Substitutions in a nanobody against Flavobacteriaceae DNA topoisomerase IV

The starting design is a 116-residue nanobody, modelled against the strands and adjoining loops of a Flavobacteriaceae DNA topoisomerase IV sequence, possibly a single domain.

Target: MKKIILLFCAFAMASCYEAKHDCTDFKTGKFVSEVTINGVKKSTTSIRTDALVIETYEGKTDTATIRWVNDCEYILQKLHPKNMAEKQAISIRILTTLEKKYTFEFGIVGSDARQKGTATQIN

Starting nanobody: QLQLVESGGGLVQAGGSLRLSCTASGSTRLMGWFRQGPGKEREFVAVIIWSSGKTYYVDSVKGRFTISRDNAKNTLYLQMNSLKSEDTAVYYCAAASVPNRDKLYWGKGTRVTVSS

Predicted complex (target, then binder):
Amino acid sequence: MKKIILLFCAFAMASCYEAKHDCTDFKTGKFVSEVTINGVKKSTTSIRTDALVIETYEGKTDTATIRWVNDCEYILQKLHPKNMAEKQAISIRILTTLEKKYTFEFGIVGSDARQKGTATQIN
Amino acid sequence: QLQLVESGGGLVQAGGSLRLSCTASGSTRLMGWFRQGPGKEREFVAVIIWSSGKTYYVDSVKGRFTISRDNAKNTLYLQMNSLKSEDTAVYYCAAASVPNRDKLYWGKGTRVTVSS
């Protein structure tokens, strides 16, 4: 019985992720995110609100609009793009959550290229 | 649809104070202040999340500027203290409305000039 229970719990751990550690806990707040691009680690502080995301990277602030397409996925669009590349929308999908942390993937909408990162909610 | 009316801009000496107001014609999810200085891009200043009342500031104004609201009047305020010449800008009110989640609305702006 214990062995069957242990095996059942092991199989159910992916289902026990059911705890719905709900992506909606991260809809708004202040975050520090880290991504590695071309071998370079980049850290960004962001303020996420119902309609805007304000990102600060190396002392410079940039602003995007945000739209959630489901509980775990949102689209960013730069508010004042400086070139055609910046006009492309970015999709972010939250992959895993634990307490005040989550992992995510992101990429240009319509592209198969996705990169991963981690984020921590700091208030 | 959502209309934003700013007021309170003007000429003020460095070290002085000024209070900006912005009244929205309807319910909002978020209101904030942006500014554009001479020859500069429009930059974020401060924001308040309407539901929670949480506030956020750009670092350069933290401790000097205070964003606040009056929910009953749909009015946003920016108290600007210890003003510096680099605070000279047109200040814009921005808001996200409840009905149109994907659009930001902007006021026409109010000019703040800080003289040395």
């Amino acid at each position: 019985m214990k062995k069957i229970i242990l095996l059942f719990c092991a199989f159910a751990m992916a289902s026990c992720y059911e705890a719905k550690h709900d992506c909606t806990d991260f809809k708004t707040g202040k975050f520090v995110s880290e991504v590695t691009i071309n071998g370079v680690k980049k850290s960004t502080t962001s303020i996420r609100t119902d309609a805007l995301v304000i990102e600060t990277y190396e002392g410079k602030t940039d602003t995007a609009t945000i739209r959630w397409v489901n509980d775990c996925e949102y689209i960013l669009q730069k508010l004042h793009p400086k070139n055609m590349a910046e006009k492309q929308a970015i999709s972010i999908r939250i992959l895993t959550t634990l307490e005040k942390k989550y992992t995510f993937e992101f990429g240009i909408v319509g592209s198969d290229a996705r990169q991963k990162g981690t984020a921590t909610q700091i208030n | 649809q959502l209309q934003l009316v700013e007021s309170g801009g003007g000429l003020v000496q460095a070290g002085g104070s000024l209070r900006l107001s912005c009244t929205a014609s309807g319910s909002t999810r978020l209101m904030g202040w942006f500014r554009q200085g001479p020859g500069k891009e429009r930059e974020f200043v401060a924001v308040i999340i309407w539901s929670s009342g949480k506030t956020y500031y750009v670092d350069s104004v933290k401790g000097r500027f205070t964003i606040s609201r009056d929910n009953a009047k749909n009015t946003l305020y920016l108290q600007m203290n210890s003003l510096k010449s680099e605070d000279t800008a047109v200040y814009y009110c921005a808001a996200a409305s409840v009905p149109n989640r994907d659009k930001l609305y902007w006021g026409k702006g109010t000019r703040v000039t800080v003289s040395s």

Numbering runs sequentially along each chain, without an antibody scheme. The nanobody's F34, F44, L104 and W106 cover a largely hydrophobic patch formed by target I47, L52, I54, T63 and L79. Its R29 and L30 meet the target loop at T49 and D50, while its E41 and D102 form salt bridges with target K82 and R67. All structures and outcomes here come from computation, and none has been measured. Each mutant is made from and compared with the template, the best design so far.

1. Y56->I replaces a nanobody tyrosine that lies against target G29 and I47. The substitution is predicted to be deleterious. The model cannot place this mutant with confidence, so a need for the broad aromatic ring is only an inference.

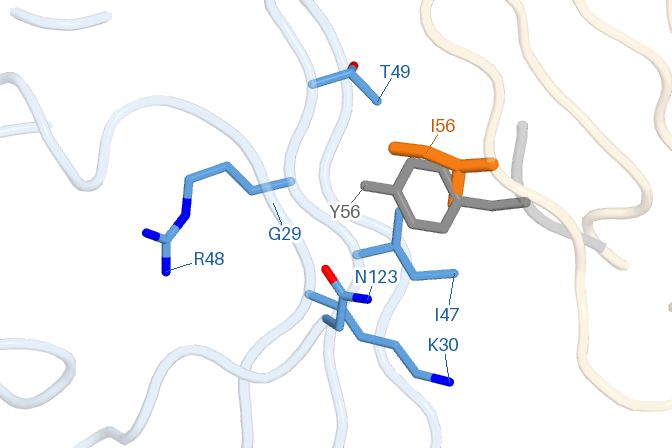
Y56->I near target G29 and I47, with the old side chain gray, the new one orange and target residues blue. Dashes in these pictures mark polar contacts in a single prediction; the description keeps to bonds found in a majority of the models.

2. L104->I alters a leucine touching target L52 and L79. Predicted affinity is higher, and the mutant becomes the template. Isoleucine keeps only the L52 contact, while nanobody Y56 picks up target K30 and N123. Branching nearer the backbone may let the whole nanobody settle differently.

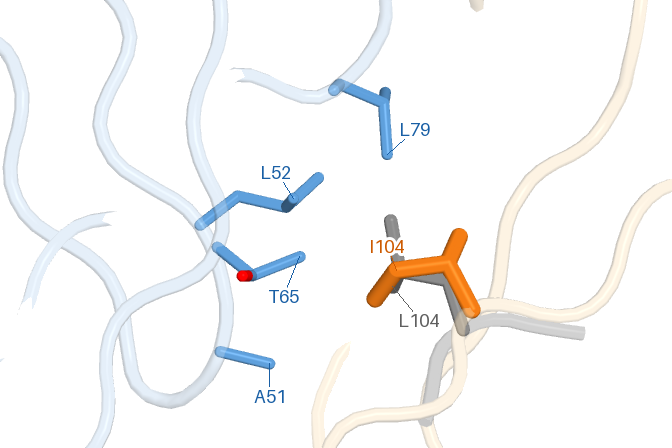
L104->I beside target L52 and L79.

3. S51->R + Y56->W changes a serine hydrogen-bonded to target D50 and the tyrosine resting on target G29, K30, I47 and N123. The pair is predicted to be neutral and is not kept. Arginine finds no lasting partner, and tryptophan covers target G29, I47 and T49. Another aromatic seems acceptable here, although opposing effects could be cancelling.

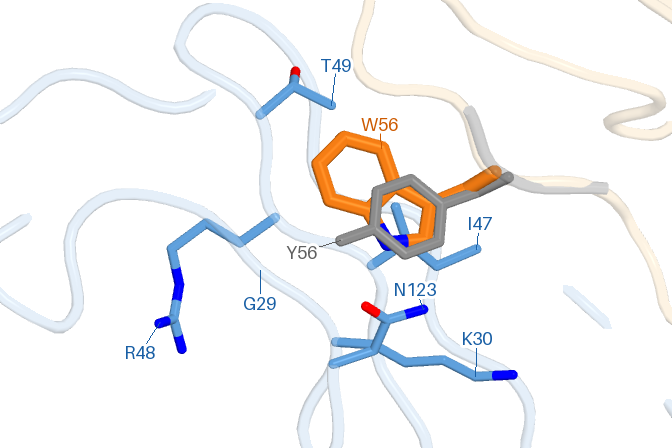
Y56->W among target G29, I47 and T49.

4. K54->R + I104->L alters a lysine grazing target N123 and the isoleucine on target L52. This mutant is computed to be unfavorable. Arginine stays just as marginal, and leucine regains target L79 as nanobody Y56 loses target K30 and N123. This reverses mutant 2, making leucine the likely cause.

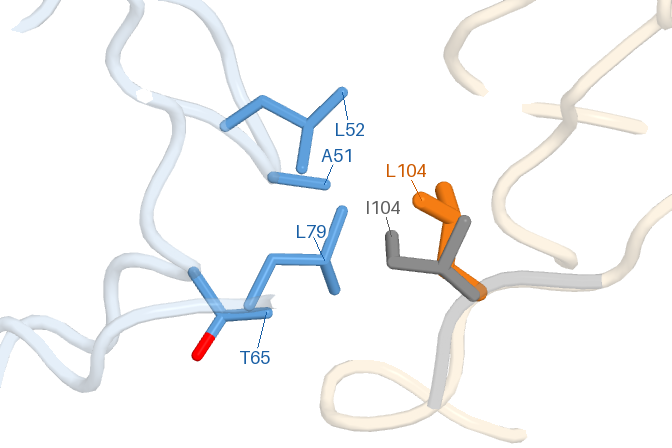
I104->L next to target L52 and L79.

5. L30->E puts a charge in place of a leucine contacting target T49 and L52. It is predicted to stabilize the complex and is carried forward. Glutamate hydrogen-bonds to target T49 and to the backbone of D50 and A51, nestling against both. A carboxylate suits backbone NH groups, and these bonds apparently outweigh repulsion from the nearby D50 side chain.

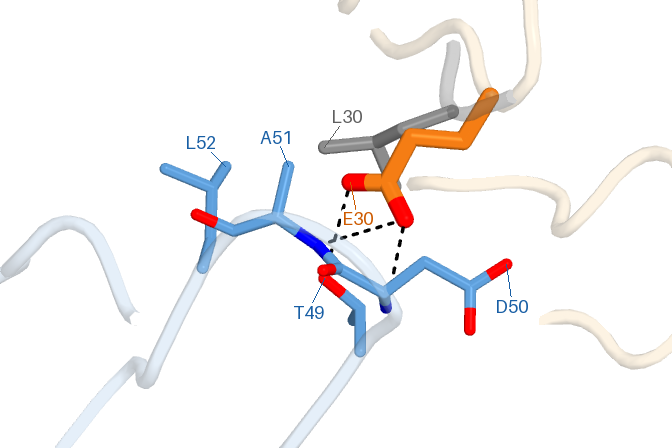
L30->E at target T49, D50 and A51.

6. E30->V + D102->W replaces that loop-binding glutamate and the aspartate paired with target R67. By the model, the mutant is less likely to bind. Valine touches only target T49, tryptophan leans on R67 without a salt bridge, and nanobody R29 loses its bond to the target D50 backbone. Lost polar interactions at either site could be responsible.

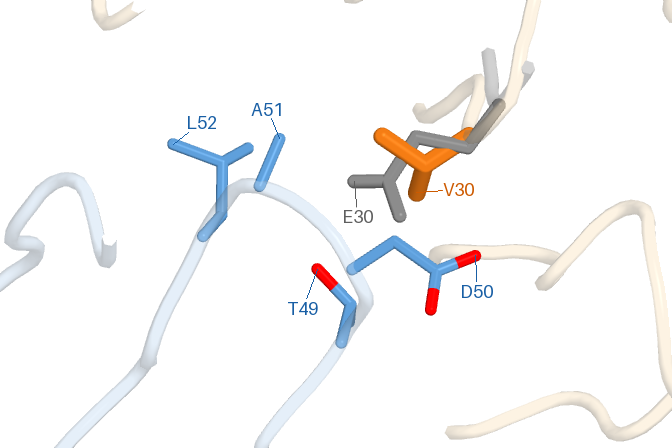
E30->V beside target T49 and D50.

7. E30->Y + D102->N changes the same two acids, which hold the target's T49 to A51 loop and R67. The result is computed to be strongly unfavorable. No reliable arrangement of the complex emerges. Tyrosine may crowd the loop and asparagine cannot form a salt bridge, but their effects cannot be separated.

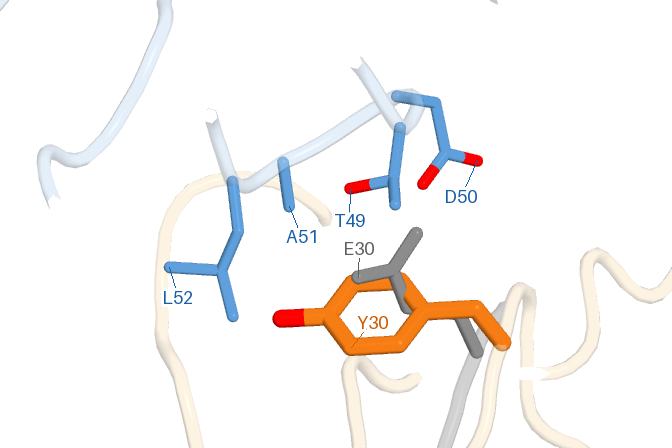
E30->Y with target T49, D50 and A51.

8. E30->N + I104->L exchanges the glutamate on the target loop and the isoleucine on target L52. Predicted affinity is much lower. Asparagine touches target T49 and hydrogen-bonds to D50, but the bonds from nanobody positions 29 and 30 to the loop backbone disappear. The shorter, neutral amide is probably a poor stand-in, adding to the cost already seen for leucine.

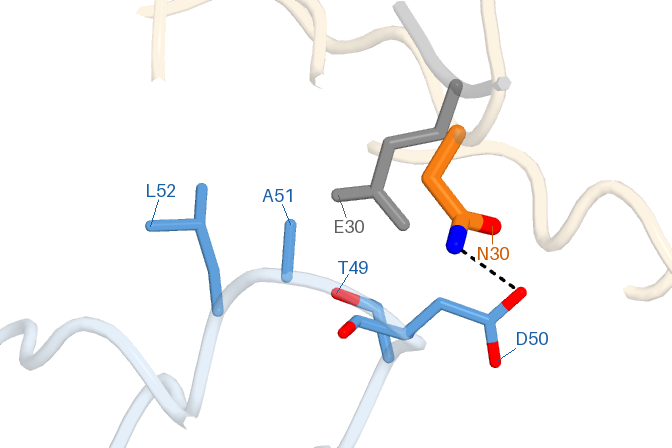
E30->N near target T49 and D50.

9. R101->K swaps an arginine that has no consistent contact with the target. Predicted affinity is essentially unchanged, so the template keeps arginine. Lysine is equally unengaged, as one might expect when the charge is preserved.

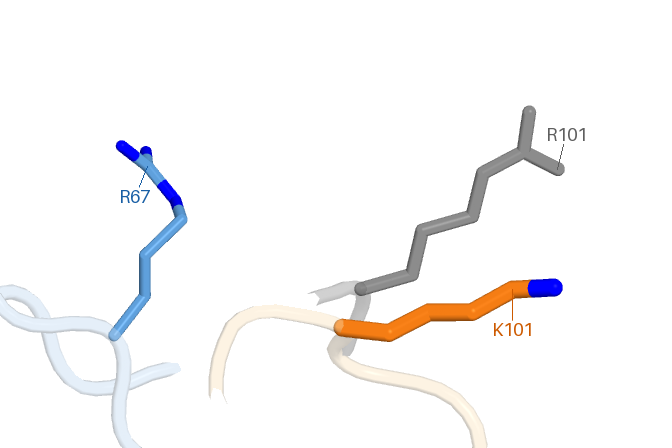
R101->K shown with target R67.

10. E30->L + P99->R replaces the glutamate bonded to the target loop and a proline with no regular target partner. Together they are predicted to destabilize the complex. Leucine returns to target T49 and L52 without hydrogen bonds, and arginine adds no stable contact. Given mutant 5, losing glutamate is probably explanation enough.

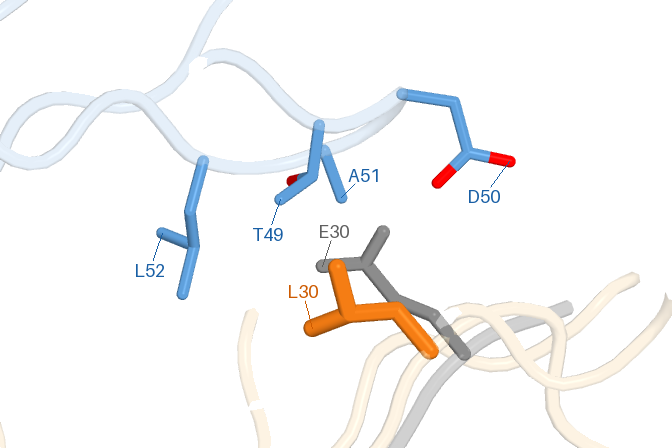
E30->L alongside target T49 and L52.

11. A96->W enlarges an alanine that only brushes target A51. The substitution is predicted to be deleterious. Tryptophan presses against target A51 and L52, but nanobody R29, E30 and W106 lose contacts with target D50, A51 and L79, respectively. Its bulk seems to displace more useful interactions than it supplies.

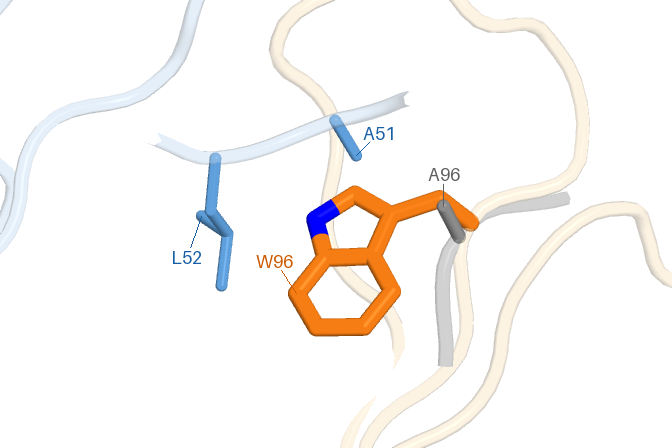
A96->W by target A51 and L52.

12. S51->R, now on its own, changes a serine that only skims target D50 in this template. It is predicted to be neutral and is left behind. Arginine again forms no persistent contact, so a positive charge near D50 does not guarantee a salt bridge.

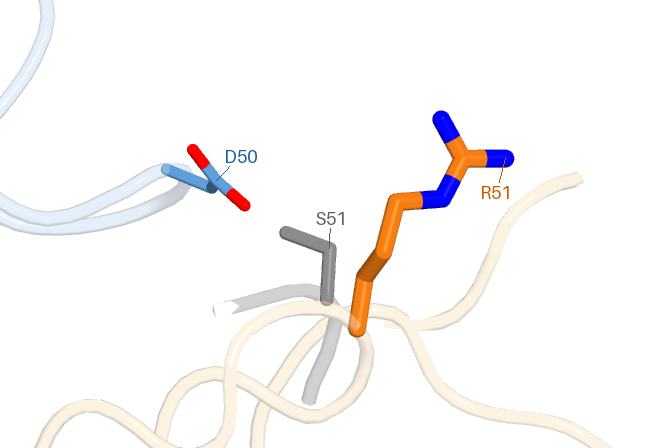
S51->R near target D50.

13. E30->K reverses the charge of the residue bonded to target T49, D50 and A51. The model makes this mutant far less likely to bind, and gives it no dependable placement. Although D50 is acidic, lysine cannot accept hydrogen bonds from the loop backbone, which plausibly matters more than charge complementarity.

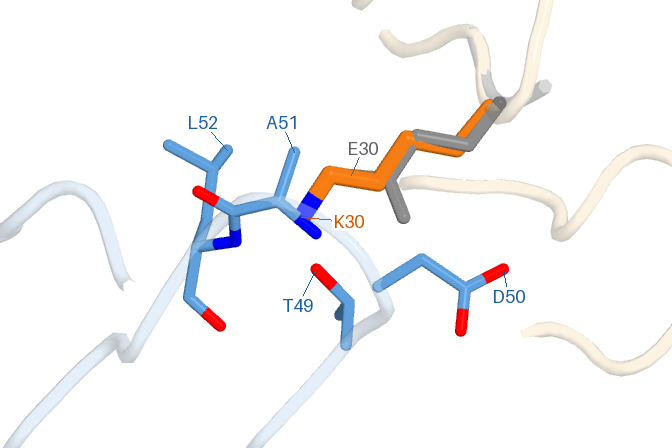
E30->K laid onto the template's pose, with target T49, D50 and A51.

14. R29->N + I49->V alters an arginine that bonds to the target D50 backbone and touches A51, and an isoleucine on target T28 and T49. The pair is computed to be favorable and enters the template. Asparagine has no steady partner, and valine keeps both contacts. Nanobody E30 loses its packing against target A51, but the backbones of nanobody W50 and S51 now hydrogen-bond to target D50. The smaller side chains may let these loops approach each other, though neither substitution can be credited alone.

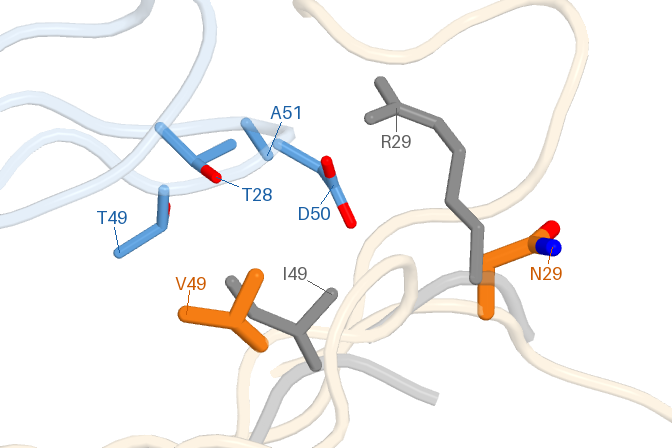
R29->N + I49->V around target T28, T49, D50 and A51.

15. N29->Y + R101->S replaces two residues that lack stable target contacts. The combination is predicted to be beneficial and becomes the template. Tyrosine lies against target D50, and serine just reaches target I66. Nanobody N100 gains a hydrogen bond to the target W68 backbone, while E30 and I104 add contacts with target A51 and L79. The gain may reflect a closer fit across the interface, arising from either substitution or both.

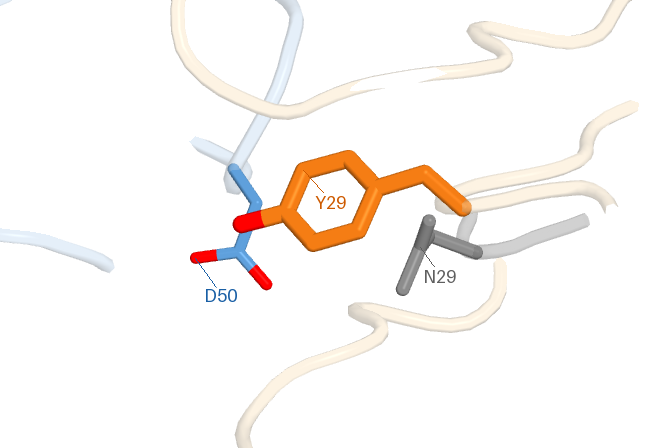
N29->Y beside target D50.

16. E30->S + N100->E changes the loop-binding glutamate and an asparagine that touches target R67 and bonds to the W68 backbone. This is predicted to destabilize the complex severely. Serine hydrogen-bonds only to target D50. The new glutamate forms a salt bridge with target K27, touches W68 and makes a main-chain bond with D50. Nanobody F44 and Y56 gain contacts, but Y29, F34 and D102 let go of target D50, L79 and T65. Such scattered changes suggest a shifted pose that fails to make up for the lost grip on the loop.

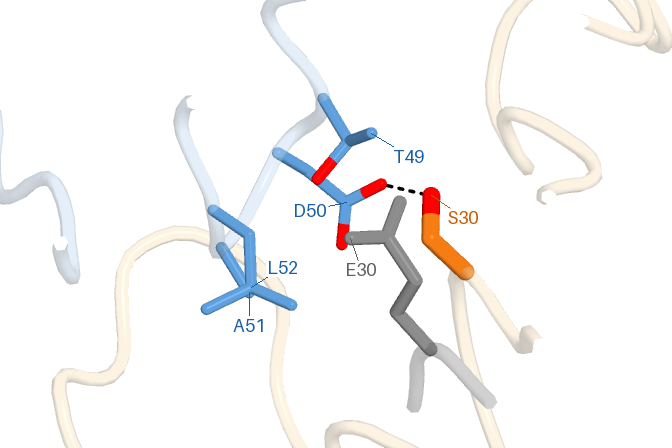
E30->S at target T49, D50 and A51.

The best design is mutant 15, whose predicted affinity is far higher than that of the start. It carries R29->Y + L30->E + I49->V + R101->S + L104->I, and its interface is modelled with confidence.

Final nanobody: QLQLVESGGGLVQAGGSLRLSCTASGSTYEMGWFRQGPGKEREFVAVIVWSSGKTYYVDSVKGRFTISRDNAKNTLYLQMNSLKSEDTAVYYCAAASVPNSDKIYWGKGTRVTVSS

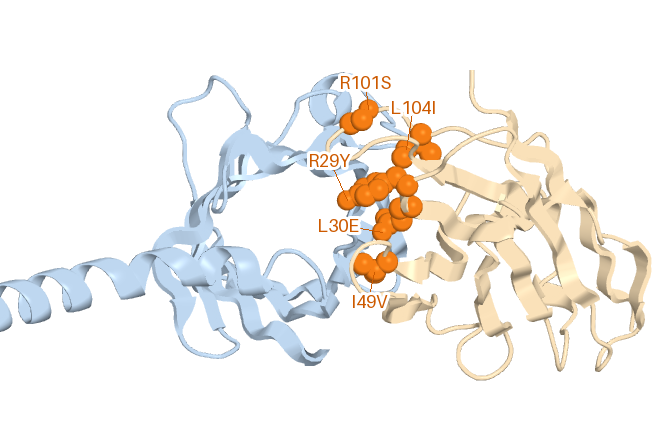
The final complex, with the target pale blue, the nanobody pale orange and side chains that differ from the start as orange spheres.

Above all, the predictions favor a binder that hydrogen-bonds to the target's T49 to A51 loop. Glutamate at nanobody position 30 does this best among the residues tried, supported by the backbones of W50 and S51. Tyrosine at 29 and valine at 49 fit alongside, although each arrived with another substitution.

On the target's hydrophobic patch, the predictions prefer isoleucine to leucine at nanobody position 104, with F34, F44 and W106 providing aromatic cover that was never varied. They also favor an aromatic at 56, over target G29 and I47. Polar residues complete the modelled interface, with nanobody E41, N100 and D102 meeting target K82, W68 and T65. The changes to avoid, by the model, are replacing E30, especially with lysine, putting isoleucine at 56, and crowding position 96 with tryptophan. Arginine at 51 brings no predicted benefit.